Side-chain recognition between a minibinder and an AraC-type domain

Target, an AraC-type arabinose-binding/dimerisation domain-containing protein: MPRLIASPTVVQAAGNKPKRIEEFVGRVNTQTEGVSVARMKSPPGWIEPGQRPDFEEITVVLQGTVRVHHEAGVLEVPAGQAVITAPGEWVKYETPDGAEYIAICLPAFSPDTVHRDETP

Starting minibinder, 66 residues: SLRRDEREVRRSLREMLAAVKAGDARRFGRAARRAVRAIERSPELAFYLGDMSYYAAMLRAKLRNQ

The site consisted mostly of target loops. The binder's third helix lay across nonpolar Val11, Val28, Phe109 and Pro111, bordered by polar Gln12, Asp112, Arg116 and the strand residue Glu23, and reached Thr119 and Pro120 at the target's C-terminus. All structures and binding changes described here were computed, not measured in the laboratory. Each variant was made from the current lead, initially the starting design, and compared with it.

1. Tyr54Met/Tyr55Ile/Met58Glu changed binder residues that packed on the target's nonpolar patch, the tyrosines also hydrogen-bonding to its Glu23 and Asp112. Of the two designs, the better predicted binder was the current lead. The variant had no reliable pose. Losing both rings and placing a charge near target Val28 could each have contributed.

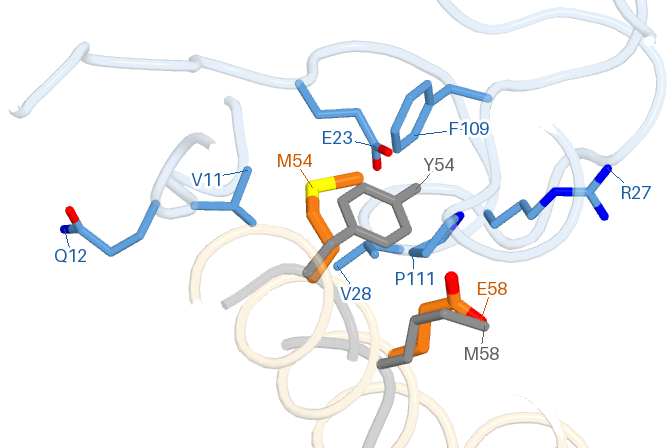
Tyr54Met and Met58Glu near target Val11, Glu23, Val28 and Phe109, with old side chains gray, new ones orange and target residues blue. These views use one predicted model apiece and draw its polar contacts as dashes; only those that persist from model to model count as bonds in the text.

2. Asp51Arg reversed the charge of a residue that packed on target Pro111 and formed a salt bridge with target Arg116. Predicted affinity worsened. No binding mode was confidently placed, plausibly because an attractive pair had become two neighboring positive charges.

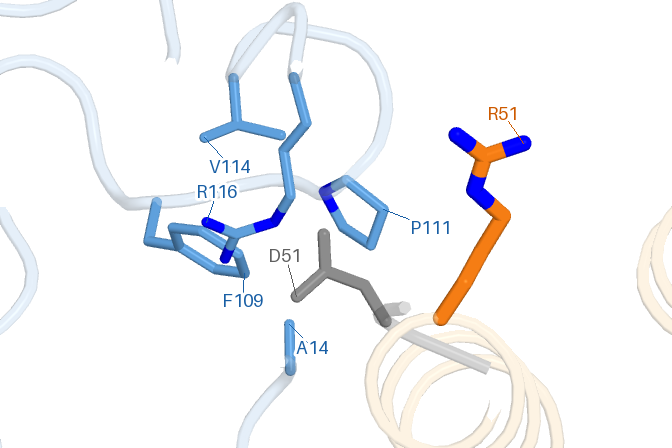
Asp51Arg, laid onto the earlier design's pose, near target Pro111 and Arg116.

3. Tyr54Arg replaced the ring that lay against target Val11, Val28, Phe109 and Pro111 and hydrogen-bonded to Glu23. Modeling suggested that the binder lost much of its affinity. Its placement became uncertain. Arginine might in principle pair with Glu23, but a flexible, charged chain probably suited the nonpolar surroundings poorly.

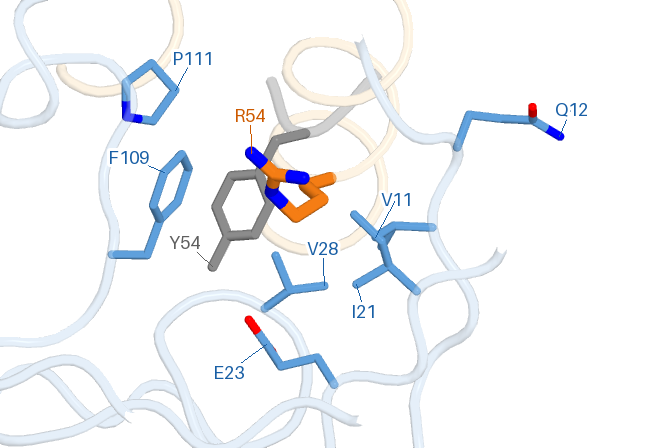
Tyr54Arg among target Val11, Glu23, Val28, Phe109 and Pro111.

4. Phe47Lys/Ser53Val/Tyr55Gln altered the residues that contacted, respectively, the target's Thr119 and Pro120, its Gln12, and its Pro111 and Asp112. The combination was predicted to weaken binding. No dependable pose emerged. Valine cannot reproduce serine's hydrogen bond and glutamine offers proline no flat face, but the individual costs were not separable.

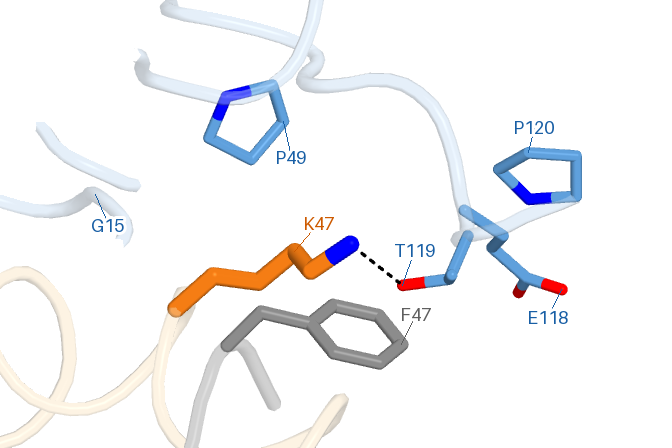
Phe47Lys near target Thr119 and Pro120.

5. Tyr54Phe removed only the hydroxyl that bonded to target Glu23. Computed binding improved greatly, and this variant became the current lead. The ring kept its nonpolar partners, left Glu23 and gained target Arg27. Elsewhere, binder Glu6 engaged target Glu118 and hydrogen-bonded to Thr119, while binder Ser53 lost its bond to the target's Gln12 backbone. The hydroxyl was evidently dispensable in this setting, and the gain may have come from a resettling that recruited the first helix.

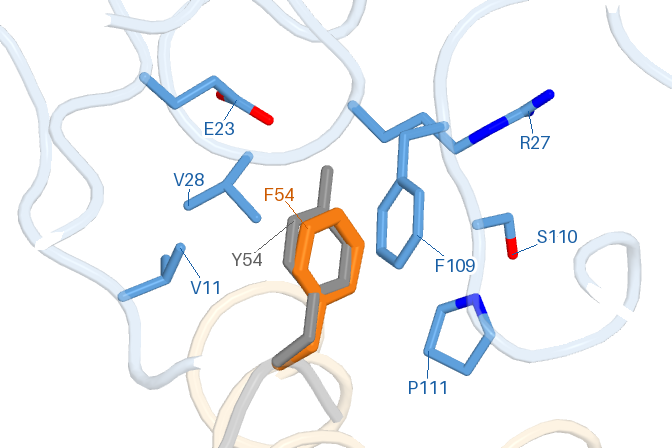
Tyr54Phe among target Val11, Glu23, Arg27, Val28, Phe109 and Pro111.

6. In Arg3Ala/Gly50Ala/Tyr55His/Asn65Gln, Arg3 had no steady partner and Gly50 grazed target residues 12–14. Tyr55 packed on target Pro111 and bonded to the Asp112 backbone, and Asn65 bonded to target Gln31. The predictions favored the current lead over this variant. Ala50 packed more closely and Gln65 kept its bond, whereas His55 retained only Pro111. Histidine's shorter reach was one possible cause.

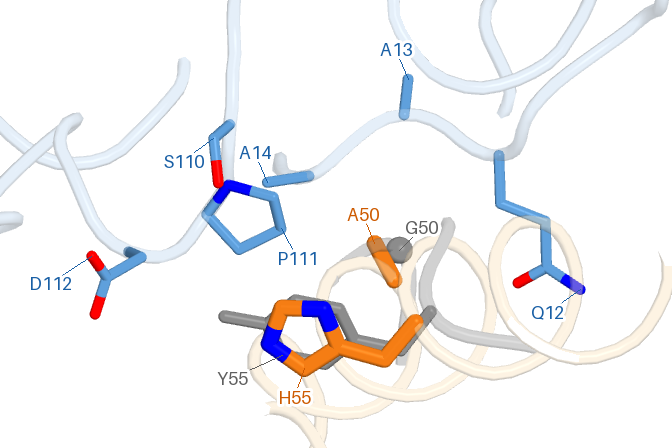
Gly50Ala and Tyr55His near target Gln12, Ala13, Ala14, Pro111 and Asp112.

7. Ser12Leu/Phe47Gly/Phe54Tyr/Ala57Leu changed a noncontacting serine, a ring resting on target Gly15, Pro49 and Arg116, the central ring at 54, and an alanine on target Val28. Predicted affinity improved, and all four edits were carried forward. Tyr54 regained the Glu23 bond while keeping Arg27, Leu57 packed on Val28, and binder Ala61 reached target Gln31. Leu12 and Gly47 made no steady contact. Fuller coverage of Val28 and the restored bond may have helped, although neither was isolated.

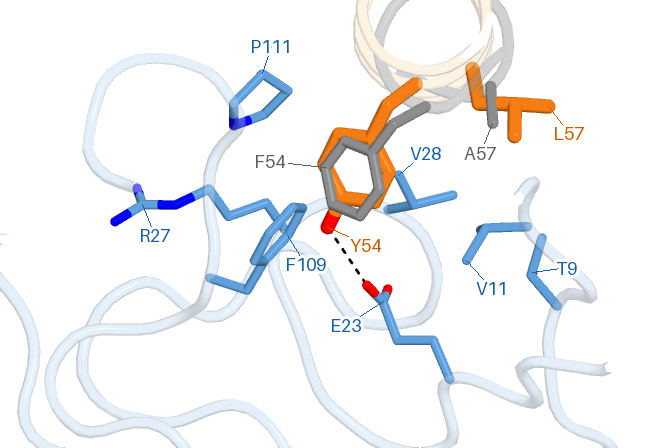
Phe54Tyr and Ala57Leu near target Val11, Glu23, Arg27 and Val28.

8. Leu2Ala/Arg10Met/Tyr54Asn/Leu57Val altered a glancing contact with the target's tail, a hydrogen bond to its Arg116 backbone, the central ring and the contact with its Val28. Modeling suggested a large loss of affinity. The binder could not be placed with confidence. Small, polar asparagine probably left the nonpolar patch uncovered, though the other edits may have added to the loss.

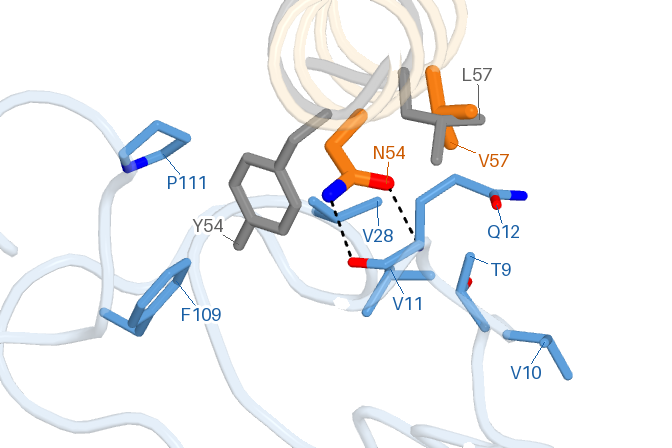
Tyr54Asn and Leu57Val near target Val11, Val28, Phe109 and Pro111.

9. Leu2Gln/Asp51Leu/Tyr54Phe/Leu57Ile changed residues that, in order, brushed the target's tail, paired with its Arg116, bonded to its Glu23 and packed on its Val28. These edits were predicted to weaken binding sharply. No reliable pose remained. Because Phe54 had been favorable earlier, the lost salt bridge was a likelier suspect, along with isoleucine's branching close to the helix backbone.

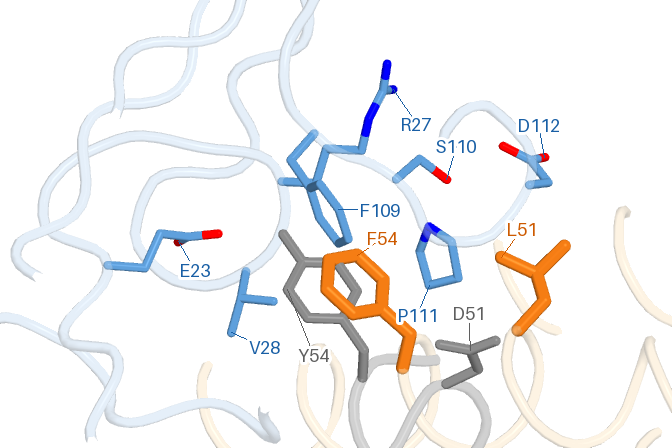
Tyr54Phe and Asp51Leu near target Glu23, Val28, Phe109 and Pro111.

10. Ala38Leu/Ser53Tyr/Tyr54Val/Tyr55Leu enlarged a noncontacting alanine and a serine skimming target Gln12, and replaced both rings that met target Pro111. Computed binding deteriorated severely against the current lead. The pose was unresolved. Hydrophobicity alone seemed insufficient, since valine and leucine lack the breadth of the rings, though bulk at 53 could also have interfered.

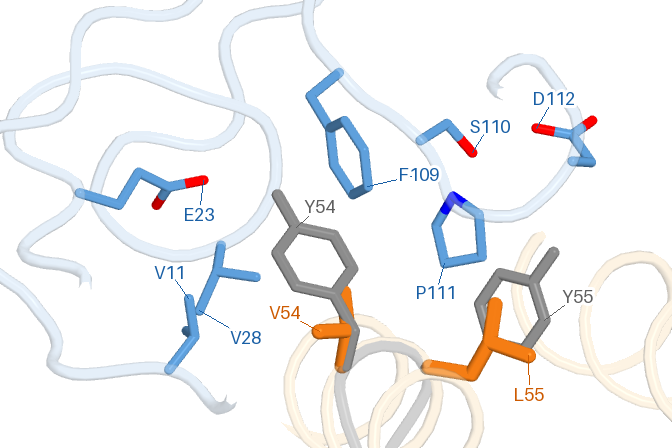
Tyr54Val and Tyr55Leu near target Val11, Phe109, Pro111 and Asp112.

11. In Leu17Glu/Leu45Pro/Tyr54Phe, Leu17 packed on target Asp112, Leu45 grazed target Thr119 in a loop of the binder, and Tyr54 bonded to target Glu23. Of the two designs, the current lead was by far the better predicted binder. The pose shifted: Glu17 and Pro45 made no steady contact, Phe54 lacked the Glu23 and Arg27 contacts, and binder Glu6 lost contacts with the target's tail. Repulsion between Glu17 and Asp112, or a loop stiffened by proline, may have displaced the first helix.

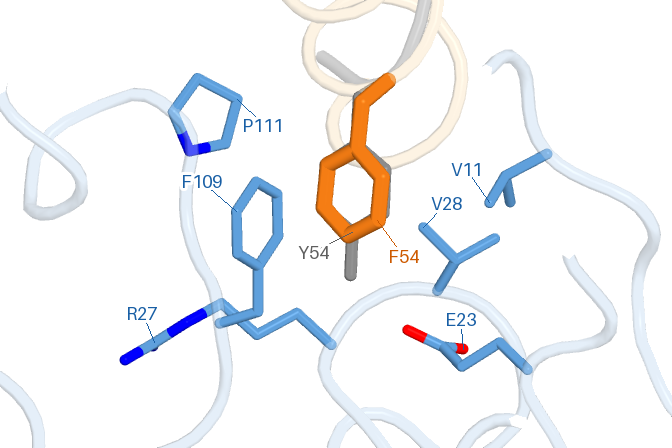
Tyr54Phe near target Val11, Glu23, Arg27 and Val28.

12. Glu15Leu/Glu44Ala/Ser53Asp changed a noncontacting glutamate and residues that only brushed target Thr119 and Gln12, respectively. Predicted affinity improved, making this variant the current lead. Asp53 packed on Gln12, while Leu15 and Ala44 remained peripheral. Binder Arg10 bonded to the target's Asp117 backbone, binder Leu45 packed on Thr119, and binder Glu6 lost its close like-charge approach to target Glu118. Better seating of the acidic tail may have helped, but the contacts did not show which edit was responsible.

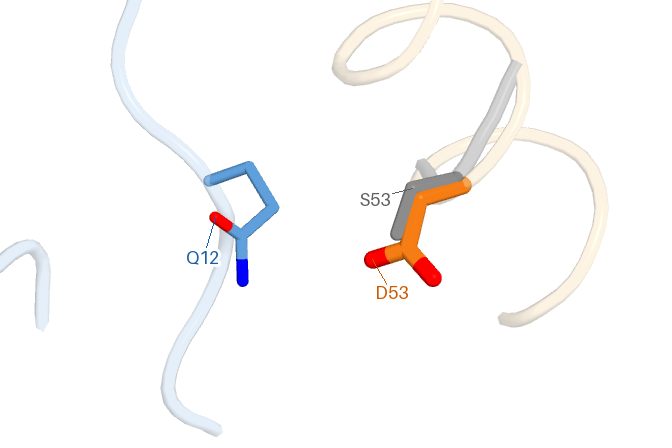
Ser53Asp beside target Gln12.

13. Arg3Thr/Leu57Thr/Met58Glu replaced an arginine that now formed a salt bridge with target Glu118 and bonded to the Thr119 backbone, plus residues packing on target Val28 and Arg27. Modeling suggested that the binder lost affinity. Thr3 made no steady contact, Thr57 still touched Val28, and Glu58 merely grazed Arg27 without forming a salt bridge. Binder Tyr54 also lost Arg27. The missing ion pair and thinner packing probably both mattered.

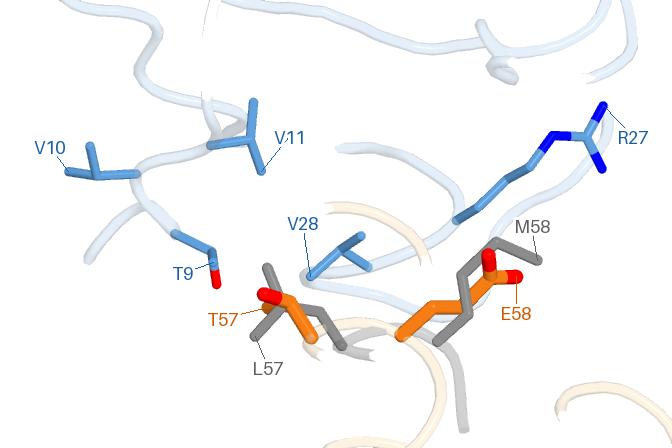
Leu57Thr and Met58Glu near target Arg27 and Val28.

14. Glu6Pro/Asp51Asn/Asp53Pro/Leu57Ala changed the binder's partners for target Thr119, Arg116, Gln12 and Val28, respectively. The set was predicted to weaken binding greatly. No credible pose was obtained. Prolines lack the backbone NH that a helix needs and could have distorted both contacting helices, while neutral asparagine could not preserve the salt bridge.

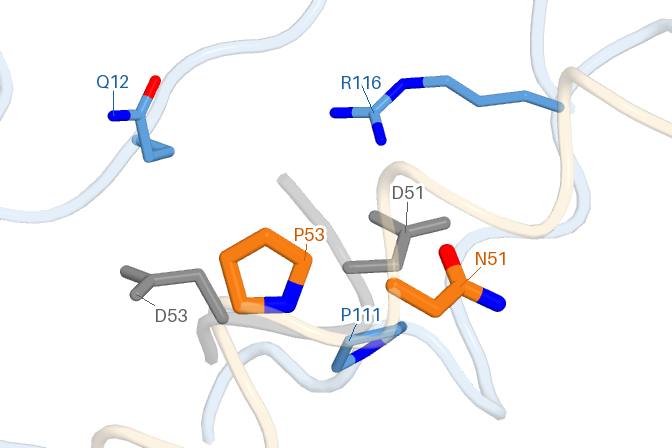
Asp51Asn and Asp53Pro near target Gln12, Pro111 and Arg116.

15. Glu8Val/Ala38Val/Gly47Phe/Leu57Ala altered three positions without steady target contacts and the leucine on target Val28. Computed binding deteriorated relative to the current lead. Phe47 packed on target Ala14, Gly15, Pro49 and Arg116, and Ala57 still touched Val28, but binder Leu45 lost target Thr119. The added contacts brought no net benefit. Reduced bulk at 57 or the modest helix preference of valine may have counted, though the contacts left the cause unclear.

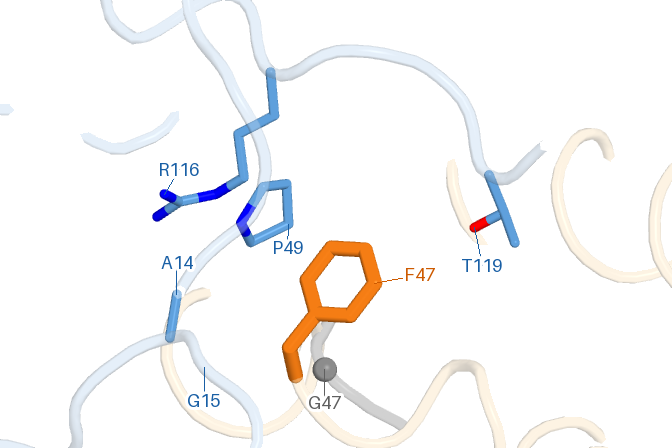
Gly47Phe near target Ala14, Gly15, Pro49 and Arg116.

16. Leu2Phe/Glu6Lys/Ala44Gly/Leu57Val changed two residues skimming the target's tail, the glutamate hydrogen-bonded to its Thr119, and the leucine on its Val28. The current lead was predicted to bind far better than this variant. The variant had no trustworthy pose. Lysine might seem suited to an acidic tail, but it cannot accept hydrogen bonds as glutamate does, and the accompanying edits may have compounded that loss.

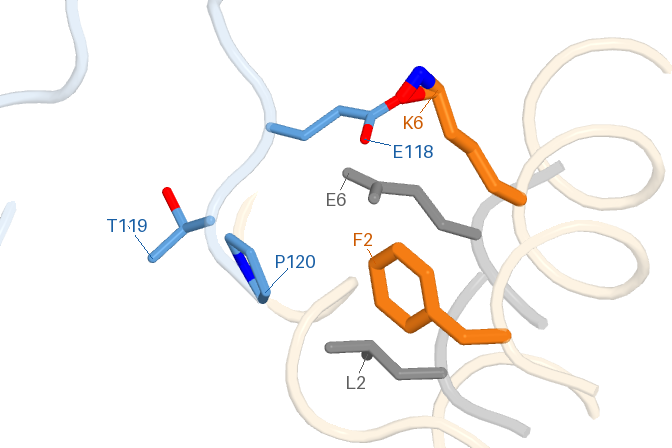
Glu6Lys and Leu2Phe near target Glu118, Thr119 and Pro120.

The best design overall was variant 12, which had a confidently modeled interface and was predicted to bind far better than the start. It carried Ser12Leu/Glu15Leu/Glu44Ala/Phe47Gly/Ser53Asp/Ala57Leu, with position 54 returned to tyrosine.

Final sequence: SLRRDEREVRRLLRLMLAAVKAGDARRFGRAARRAVRAIERSPALAGYLGDMDYYALMLRAKLRNQ

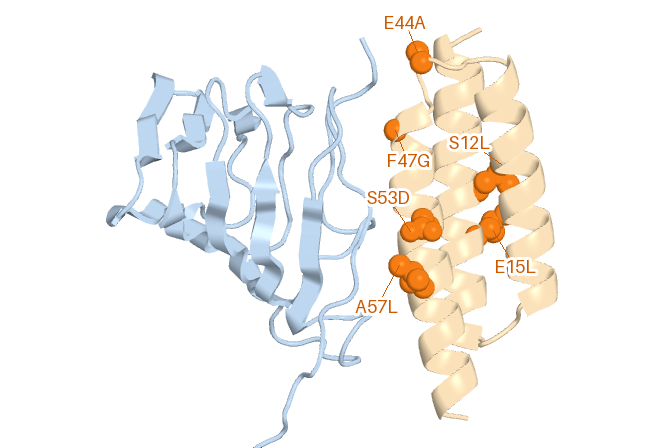
The final complex, with the target pale blue, the binder pale orange and side chains that differ from the start as orange spheres.

The predictions favored, above all, an aromatic ring at binder position 54 over target Val11, Val28, Phe109 and Pro111. Phenylalanine or tyrosine could serve, depending on the surrounding sequence. They also favored an acid at 51 facing target Arg116. Less directly, because these edits came in groups, they supported Tyr55 against target Pro111 and Asp112, Leu57 on Val28, Met58 on Arg27 and Asp53 beside Gln12.

On the first helix, the favored arrangement held the target's tail through Arg3 pairing with Glu118, Glu6 bonding to Thr119 and Arg10 bonding to the backbone of Arg116 and Asp117. Binder Ala61 and Asn65 met target Gln31, and position 47 needed no ring. The predictions argued against nonaromatic residues at 54 and a positive charge at 51. More tentatively, they disfavored neutral residues at 51, smaller or beta-branched residues at 57, glutamate at 17 or 58, and proline in the contacting helices.